# Fitting a nanobody to a PaaI family thioesterase

The target, a PaaI family thioesterase from Sporichthya: MNSPARSGLQMLTDFIAGKVEHPMASLLNYRPVEAEPGRVVWTAQPDERHLSSRNAVHGGYLAALLDSVLGSAIASQVEAGVDYVTVDLAVKMIRPVAAGTVLRAEGRSLNVSRRIGTAEASVHDADGRLIGHGTATMVITRPG

The starting binder, a nanobody of 112 residues: EVQLVESGGGLVQAGGSLRLSCVASGIGAKVNNMAWYRQPPGNERDWVATIFGTAAQYADSVKGRFTVSRDNAKNTLYLQMNSLEPEDTATYYCWDLNNRIWGQGTLVTVSS

Predicted complex (target, then binder):
């Protein structure tokens, strides 16, 4: 018996349960910790490998995290067998972060239509300080 | 709501051991995604350890000496602290990532 295709939400649930790994998430030390339709929470903890020349966590780290959070928020509302790809990512880098900082990122879909998904996300530290914010647009492709 | 209560702190001599507990209570309380922090006297809170899902991570200063674990049936997070040094003196807090709440803290004092 072939395994059935998985919805975006089921794939996220498998990530949260540790049943699948994502190579970029492993390299960057971030992962999802909650998922429901249209809403996801990720944790991240950058380390010394993720620093800029200014000895703070590189802005590109935040962009990669937000891309994953935003994409998964939209993916959580798409059925099995659907392809989706990010075509627009906007990031605001609000506060610098030191290596070792535990981050909480929350993403929410704003709209998921037949062909277009949009989302926003925010990243906070353990004290609730805003670290960054992002928005994204994904193109959704359904077979047939 | 969810509450976190730490316990197990106290006075211990250098080289000694302590085990801290953090009990989560309230509707929906879980200890899936938790962290330990500590605040030395007169300093900011510092990250100590995380246990997110099945993965544990540690600050370099405590690797090999501290172990984080949990008992899901009791909604309890633990921090086993071995080979304690005076620099480990701090108030220790647990933090729940999902609910974004802190416990009240438990004081650990390590004497020379």
């Amino acid at each position: 018996m072939n395994s059935p295709a998985r919805s975006g939400l089921q794939m996220l649930t498998d990530f949260i349960a540790g049943k699948v790994e994502h190579p970029m998430a492993s390299l960057l030390n971030y992962r999802p910790v909650e998922a429901e339709p249209g809403r996801v929470v990720w944790t991240a903890q950058p380390d010394e490998r993720h620093l800029s020349s200014r000895n703070a966590v590189h802005g590109g780290y935040l962009a990669a995290l937000l891309d994953s959070v935003l994409g998964s928020a939209i993916a959580s509302q798409v059925e099995a067998g659907v392809d989706y790809v990010t075509v627009d990512l906007a990031v605001k880098m609000i506060r610098p972060v030191a290596a070792g900082t535990v981050l909480r990122a929350e993403g929410r879909s704003l709209n998921v239509s037949r062909r277009i998904g949009t989302a926003e996300a925010s990243v906070h530290d353990a004290d609730g300080r805003l670290i960054g914010h992002g928005t994204a647009t994904m193109v959704i492709t359904r077979p047939g | 709501e969810v509450q976190l209560v730490e316990s197990g702190g106290g006075l211990v001599q250098a080289g000694g051991s302590l085990r801290l507990s953090c009990v989560a209570s309230g509707i929906g309380a879980k200890v899936n995604n938790m962290a330990w922090y500590r605040q030395p006297p007169g300093n900011e809170r510092d990250w100590v350890a995380t246990i997110f899902g099945t993965a544990a991570q540690y600050a370099d200063s405590v690797k090999g000496r501290f172990t984080v674990s949990r008992d899901n049936a009791k909604n309890t997070l633990y921090l086993q602290m071995n080979s304690l040094e005076p620099e480990d003196t701090a108030t220790y807090y647990c933090w729940d990532l999902n609910n974004r709440i802190w416990g009240q803290g438990t004081l650990v004092t390590v004497s020379s």

The site lies on target strands carrying Arg31, Val33, Glu34, Val41, Trp42, Thr43, Leu103 and Arg104, and on loops that include Asn29, Gln45, Val102 and Ala126. Numbering runs sequentially along each chain, without an antibody numbering scheme.

Every structure and outcome here comes from computation, so the verdicts reflect predicted interfaces and not measured affinities. Each candidate is made from the baseline, the best design up to that point, and compared with it.

## CDR2 and CDR3

Q: How would three binder replacements, Phe52 to Ile, Ala56 to Thr and Leu97 to Phe, change the interaction?

A: They are predicted to weaken it greatly. In the baseline, CDR2's Phe52 rests on the target's Thr43 and Val102, while Ala56 has no lasting contact. CDR3's Leu97 lies against target Thr43 and Arg104, with a backbone hydrogen bond to the arginine. The candidate finds no reliable docking position, and no single replacement can be blamed.

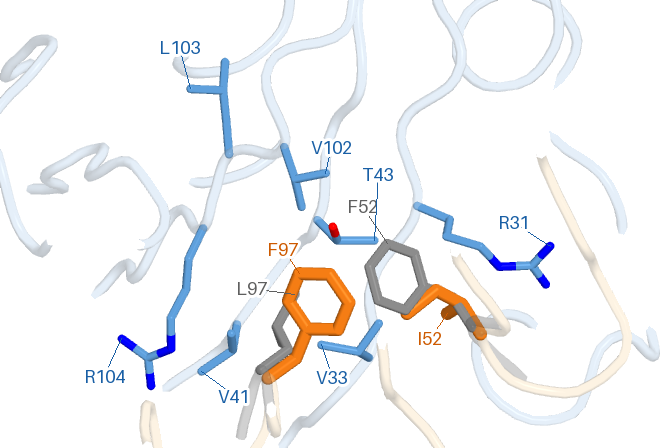
Leu97 to Phe and Phe52 to Ile, overlaid on the baseline pose near Thr43, Val102 and Arg104, with old side chains gray, new ones orange and target residues blue. Here and below, any dashes link polar atoms that lie close in one sampled model; the text goes by what most predictions agree on, which may be fewer bonds.

Q: In which direction do binder Thr54 to Gly, Leu97 to Phe and Asn98 to Leu push binding?

A: Upward, by a clear predicted margin. Phe97 keeps the leucine's contacts and spreads onto the target's Val33, Trp42, Val102 and Leu103. Leu98 gives up the asparagine's hydrogen bond to target Glu34 but still leans on that residue, reaches Val41 and adds a backbone hydrogen bond to Arg104. Position 54, in CDR2, has no steady contact either way.

Binder Asn33 eases off target Val33, and binder Phe52 leaves Val102. Better nonpolar coverage of the strands may outweigh these losses, though the credit belongs to the trio. All three enter the baseline.

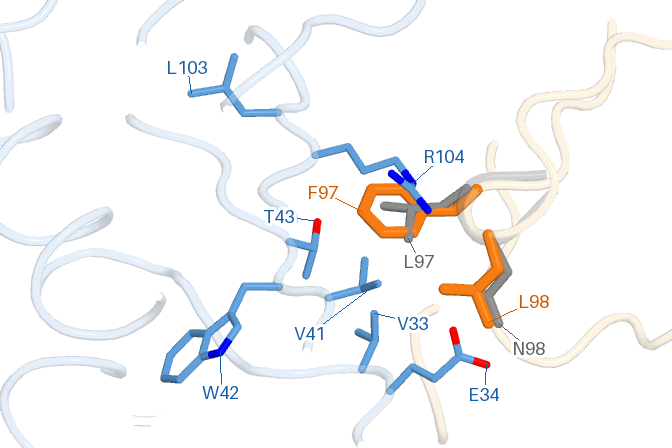
Leu97 to Phe and Asn98 to Leu beside target Val33, Glu34, Val41, Thr43 and Arg104.

## CDR3 along the target's strands

Q: Is the binder combination of Ala56 to Thr, Leu98 to Asn and Arg100 to Lys good or bad news for binding?

A: Very bad news, the prediction says. Leu98 loses the nonpolar side chain that meets target Val41, and Arg100, which lies against target Arg104, becomes shorter. Ala56 has no regular contact to lose. With no dependable pose for the candidate, these effects cannot be separated.

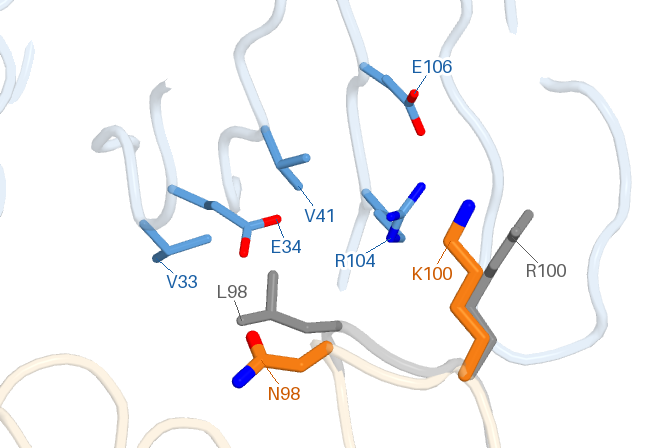
Leu98 to Asn and Arg100 to Lys, overlaid on the baseline pose near target Glu34, Val41 and Arg104.

Q: Up, down or flat: how do binder Phe97 to Trp, Leu98 to Asn and Arg100 to Gln affect binding?

A: Predicted binding goes far down, and no convincing complex emerges. Glutamine removes a positive charge next to target Arg104, which might seem helpful. But tryptophan needs more room on the strands than phenylalanine, and asparagine again displaces the leucine at Val41. Any of the three could be responsible.

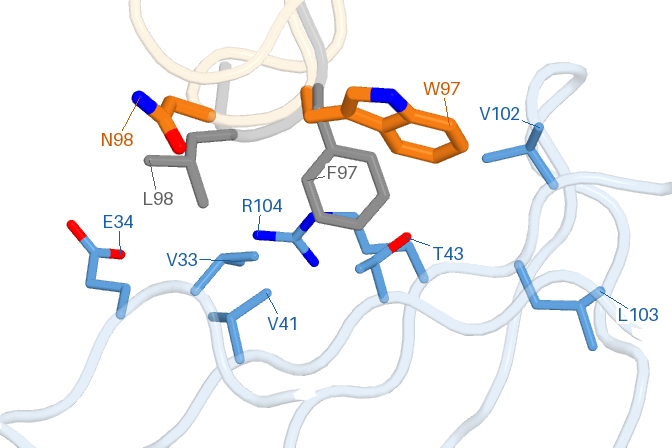
Phe97 to Trp and Leu98 to Asn, overlaid on the baseline pose near target Val33, Glu34, Val41 and Thr43.

Q: If the baseline acquires just Leu98 to Ser, which way would binding move?

A: Steeply downward, most likely, as the modelled binder no longer settles into place. Serine could in principle keep the backbone bond to target Arg104, but it is too short and polar to match leucine's coverage of Val41 and Glu34. This isolated replacement suggests that the side chain itself matters.

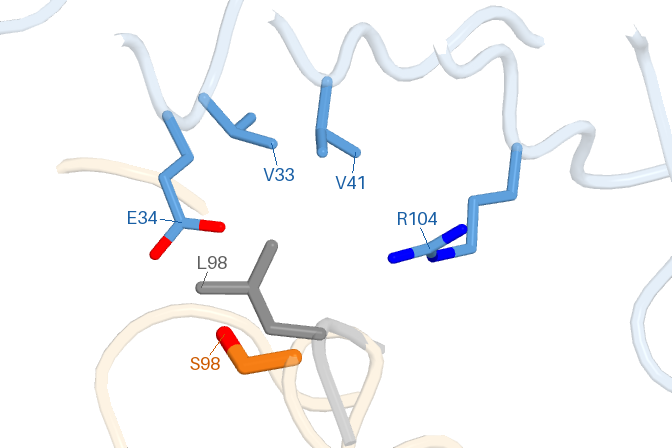
Leu98 to Ser, overlaid on the baseline pose near target Glu34, Val41 and Arg104.

Q: Does binder Arg100 to Lys weaken or strengthen the association?

A: It weakens the predicted association considerably. Like the arginine, lysine lies against target Arg104, positive charge beside positive charge, and binder Phe97 even gains Val41. The contacts therefore don't explain the drop. One possibility is that two flat arginine tips can stack despite their charges, which lysine cannot imitate.

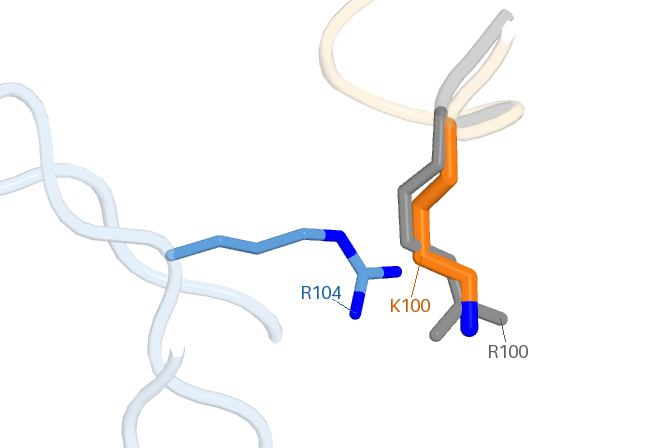
Arg100 to Lys next to target Arg104.

## Around Ala126 and Val33

Q: How would binder Trp95 to Met change the interaction?

A: It is expected to weaken it. Methionine keeps this CDR3 position on target Ala126, but its neighbours shift. Binder Thr50 and Phe52 pick up Val102, and Asn33 picks up Val33, while Phe97 loses target Val33, Trp42 and Thr43. The broad, rigid tryptophan may brace CDR3 in a way a flexible chain cannot.

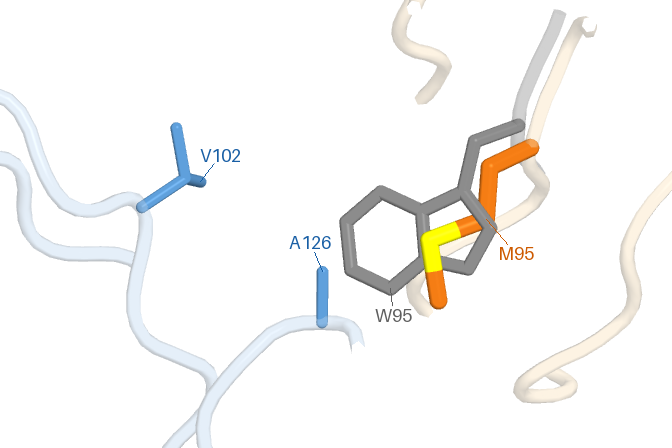
Trp95 to Met near target Val102 and Ala126.

Q: In which direction does binder Asn33 to Trp push binding?

A: Sharply downward in the prediction. Asn33, in CDR1, only grazes the target's Val33, so a larger residue might seem to offer more contact. Instead, the complex loses any trustworthy pose. Binder Phe97 already covers that valine, and a tryptophan may crowd it.

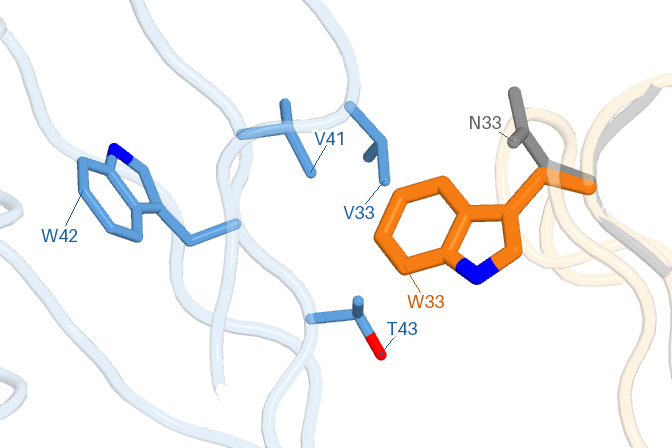
Binder Asn33 to Trp, overlaid on the baseline pose near target Val33, Val41, Trp42 and Thr43.

Q: Is binder Phe97 to Leu good or bad news for binding?

A: Neither, with predicted binding about level. Leucine keeps target Thr43 and Arg104, backbone bond included, but lets go of Val33, Trp42, Val102 and Leu103. Other binder residues appear to compensate: Asn33 meets Val33, Phe52 regains Val102, and framework Trp102 hydrogen bonds to the backbone of Ala126.

Phe97 stays in the baseline. The tie suggests that the earlier gain owes more to Leu98 or Gly54 than to the ring.

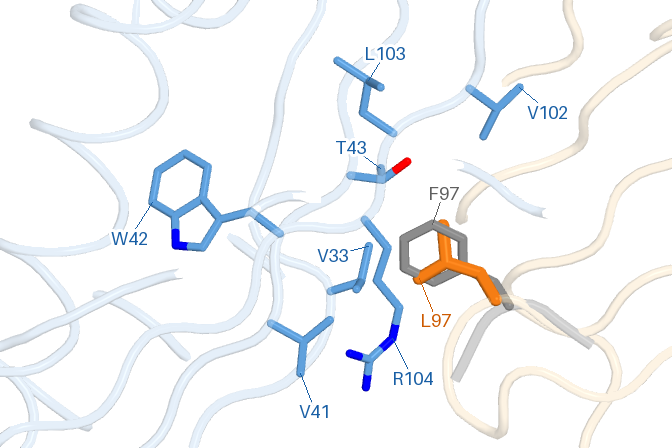
Phe97 to Leu among target Val33, Trp42, Thr43, Val102 and Arg104.

## CDR2 and its CDR3 neighbours

Q: Up, down or flat: how does binder Gln57 to Met affect binding?

A: Down, by a wide computed margin. Gln57, in CDR2, hydrogen bonds to the target's Asn29. Methionine is similar in size but has no amide to make that bond, and the candidate cannot be placed with confidence. This polar link probably helps anchor the edge of the interface.

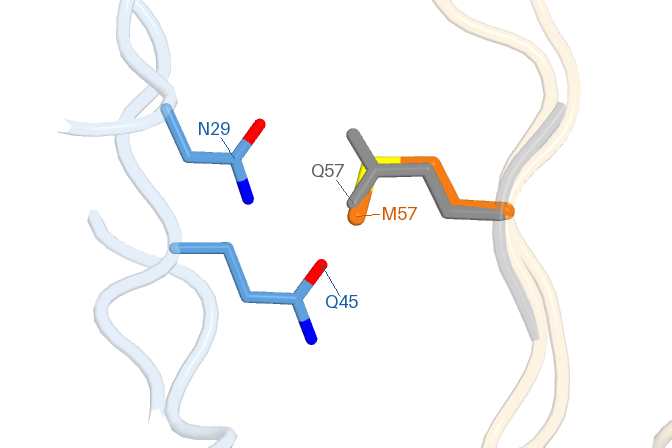
Gln57 to Met, overlaid on the baseline pose near target Asn29 and Gln45.

Q: If the baseline acquires Phe52 to Gln, Trp95 to Leu and Phe97 to Thr, which way would binding move?

A: A long way downward, according to the prediction. Three aromatic rings go at once: one on target Thr43, one on Ala126 and one spanning the strands. No credible pose remains. Lost nonpolar surface is a plausible cause, but each replacement's share is unknown.

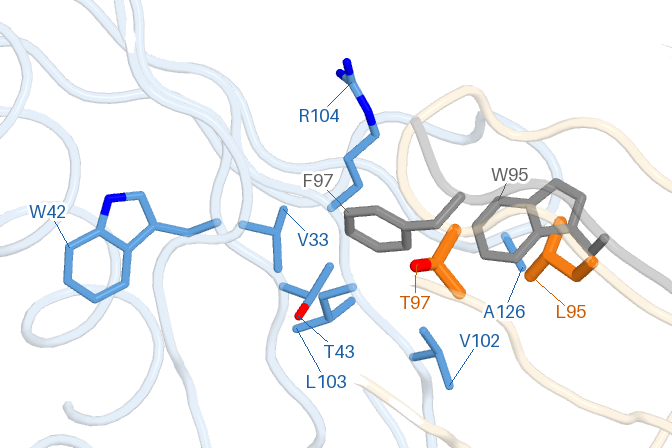
Phe97 to Thr and Trp95 to Leu near target Val33, Thr43, Arg104 and Ala126.

Q: Do binder Phe52 to Leu, Phe97 to Trp and Leu98 to Met weaken or strengthen the association?

A: They are predicted to weaken it severely, leaving the docking uncertain. The side chains that face target Thr43, Val33 and Val41 all stay hydrophobic, so that property alone seems insufficient. Shape may be the problem. Trp97 now features in two poor candidates, though never by itself.

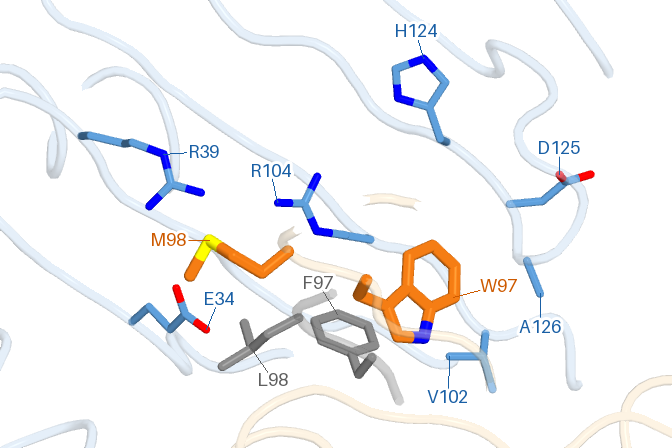
Phe97 to Trp and Leu98 to Met, with target Glu34, Val102, Arg104 and Ala126.

Q: How would binder Phe52 to Ile alone change the interaction?

A: It is predicted to strengthen it. Isoleucine keeps the contact with target Thr43, and the position gains a backbone hydrogen bond to Arg31. Binder Phe97 meanwhile trades Leu103 for Val41. The compact, branched side chain may let CDR2 approach the strand more closely. Ile52 joins the baseline.

Ile52 and Phe97 also appear together in the first candidate, so its poor showing may stem from Thr56 or from still having Thr54 and Asn98.

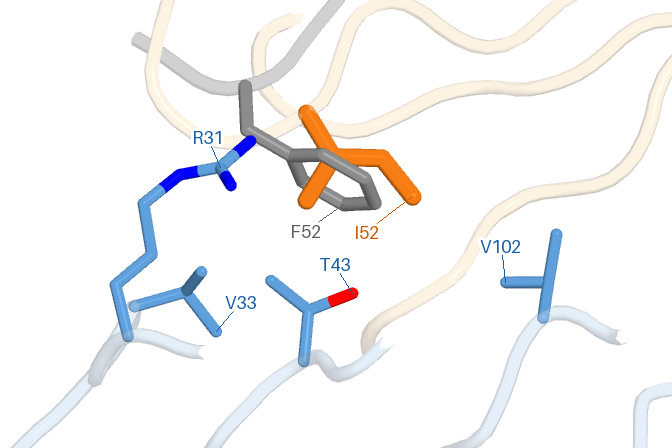
Phe52 to Ile beside target Arg31, Val33, Thr43 and Val102.

## The strand face and its borders

Q: In which direction does binder Asn33 to Thr push binding?

A: Strongly downward, as modelled. Threonine turns the asparagine's faint touch on target Val33 into a firm contact, and binder Phe97 regains Leu103. These added contacts leave the decline unexplained. With both a small and a large replacement faring badly, asparagine may have a role in shaping the binder itself.

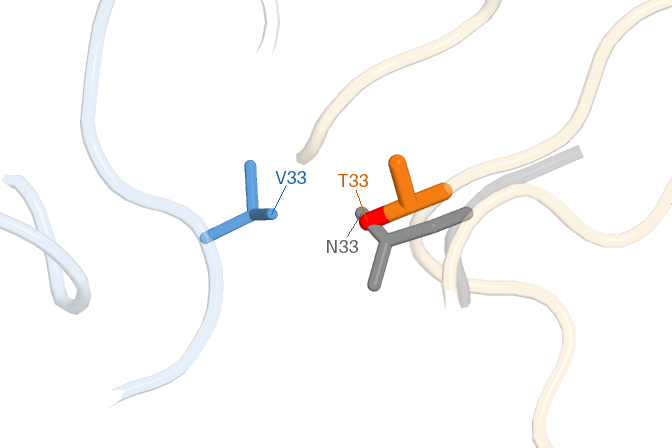
Binder Asn33 to Thr beside target Val33.

Q: Is binder Phe97 to Ser good or bad news for binding?

A: Decidedly bad news for predicted binding, with no well-defined pose. The ring covers target Val33, Val41, Trp42, Thr43 and Arg104, and serine can fill little of that space. Since leucine serves about as well on the previous baseline, the position seems to need nonpolar bulk, aromatic or not.

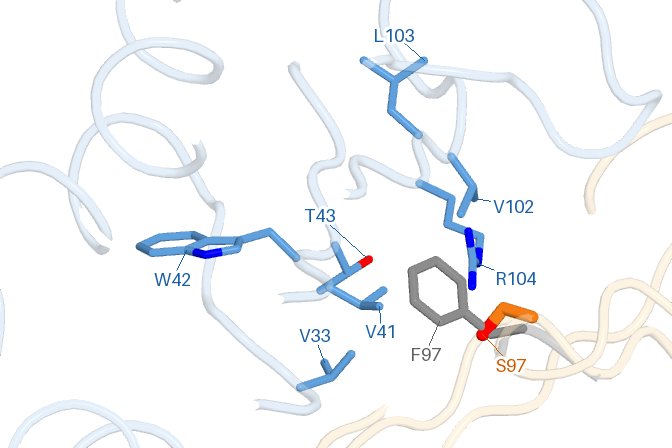
Phe97 to Ser, overlaid on the baseline pose near target Val33, Val41, Trp42, Thr43 and Arg104.

Q: Up, down or flat: how does binder Trp95 to Phe affect binding?

A: Well down, in the prediction. The smaller ring still meets target Ala126, but binder Phe97 stops resting against Val41 and Arg104. As with methionine, the losses appear two residues along, which supports the idea that tryptophan holds CDR3 in position.

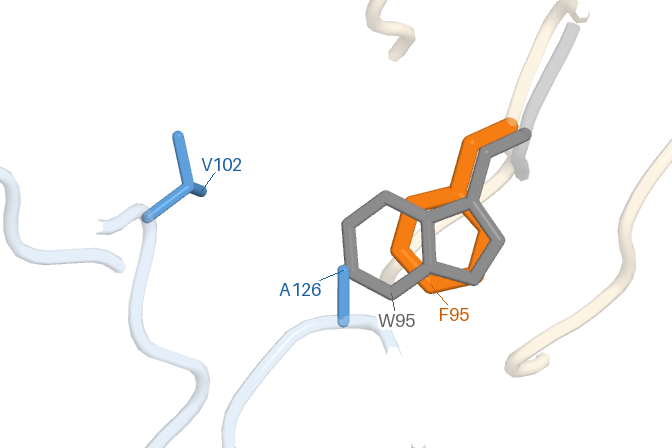
Trp95 to Phe near target Val102 and Ala126.

Q: If the baseline acquires Ile52 to Tyr, which way would binding move?

A: Far downward, most likely, and the binder has no secure modelled position. Isoleucine sits on target Thr43 with its backbone bonded to Arg31. Tyrosine brings back a ring and adds a hydroxyl. Phenylalanine is tolerated here, so that extra length or polarity may be what the spot cannot accommodate.

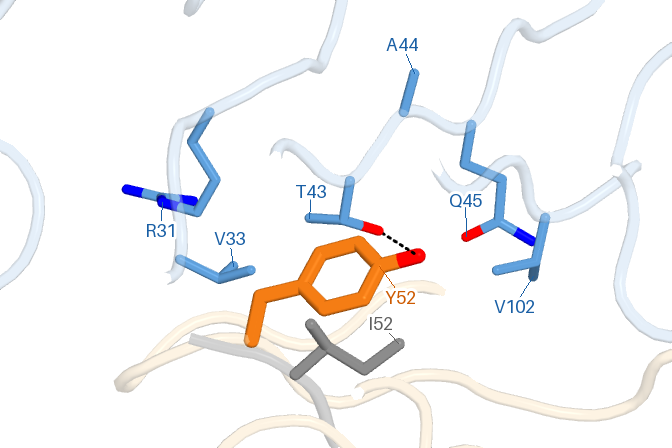
Ile52 to Tyr, overlaid on the baseline pose near target Arg31, Thr43, Gln45 and Val102.

## What this target wants

The best design carries Phe52 to Ile, Thr54 to Gly, Leu97 to Phe and Asn98 to Leu. It is predicted to bind far better than the starting nanobody, although confidence in its interface is only moderate.

Its sequence: EVQLVESGGGLVQAGGSLRLSCVASGIGAKVNNMAWYRQPPGNERDWVATIIGGAAQYADSVKGRFTVSRDNAKNTLYLQMNSLEPEDTATYYCWDFLNRIWGQGTLVTVSS

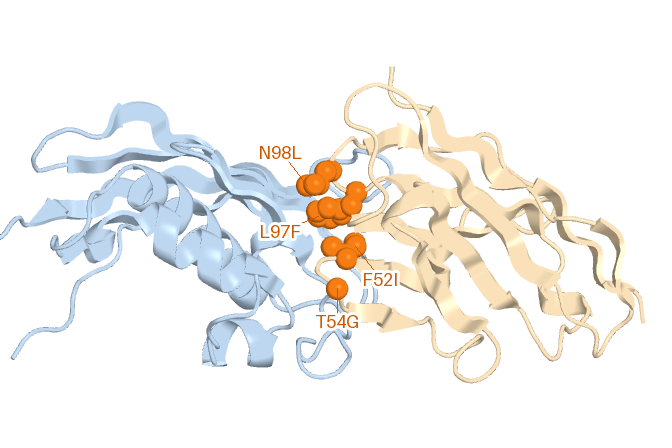
The whole final complex, with the target pale blue, the binder pale orange and side chains that differ from the start as orange spheres.

The predictions favor a nonpolar CDR3 pair across the target's Val33, Val41 and Thr43: phenylalanine or leucine at binder position 97 and leucine at 98, both bonded through their backbones to Arg104. In CDR2 they favor isoleucine at 52, against Thr43 and Arg31, and glutamine at 57 for its hydrogen bond to Asn29. Gly54 comes along without a test of its own.

They also favor keeping binder Trp95 at Ala126, Arg100 beside Arg104 despite the shared charge, and Asn33 despite its slight contact. The framework completes the interface without being varied, with Trp47 on target Gln45 and Val102, and Tyr37 and Trp102 on Ala126.

The replacements to avoid, by these predictions, are serine at 97 or 98, tyrosine at 52, methionine at 57, smaller residues at 95, lysine at 100, and threonine or tryptophan at 33. Thr56 and Trp97 remain suspect, but only from combinations. On this surface, neither similar chemistry nor an extra contact guarantees a better predicted fit.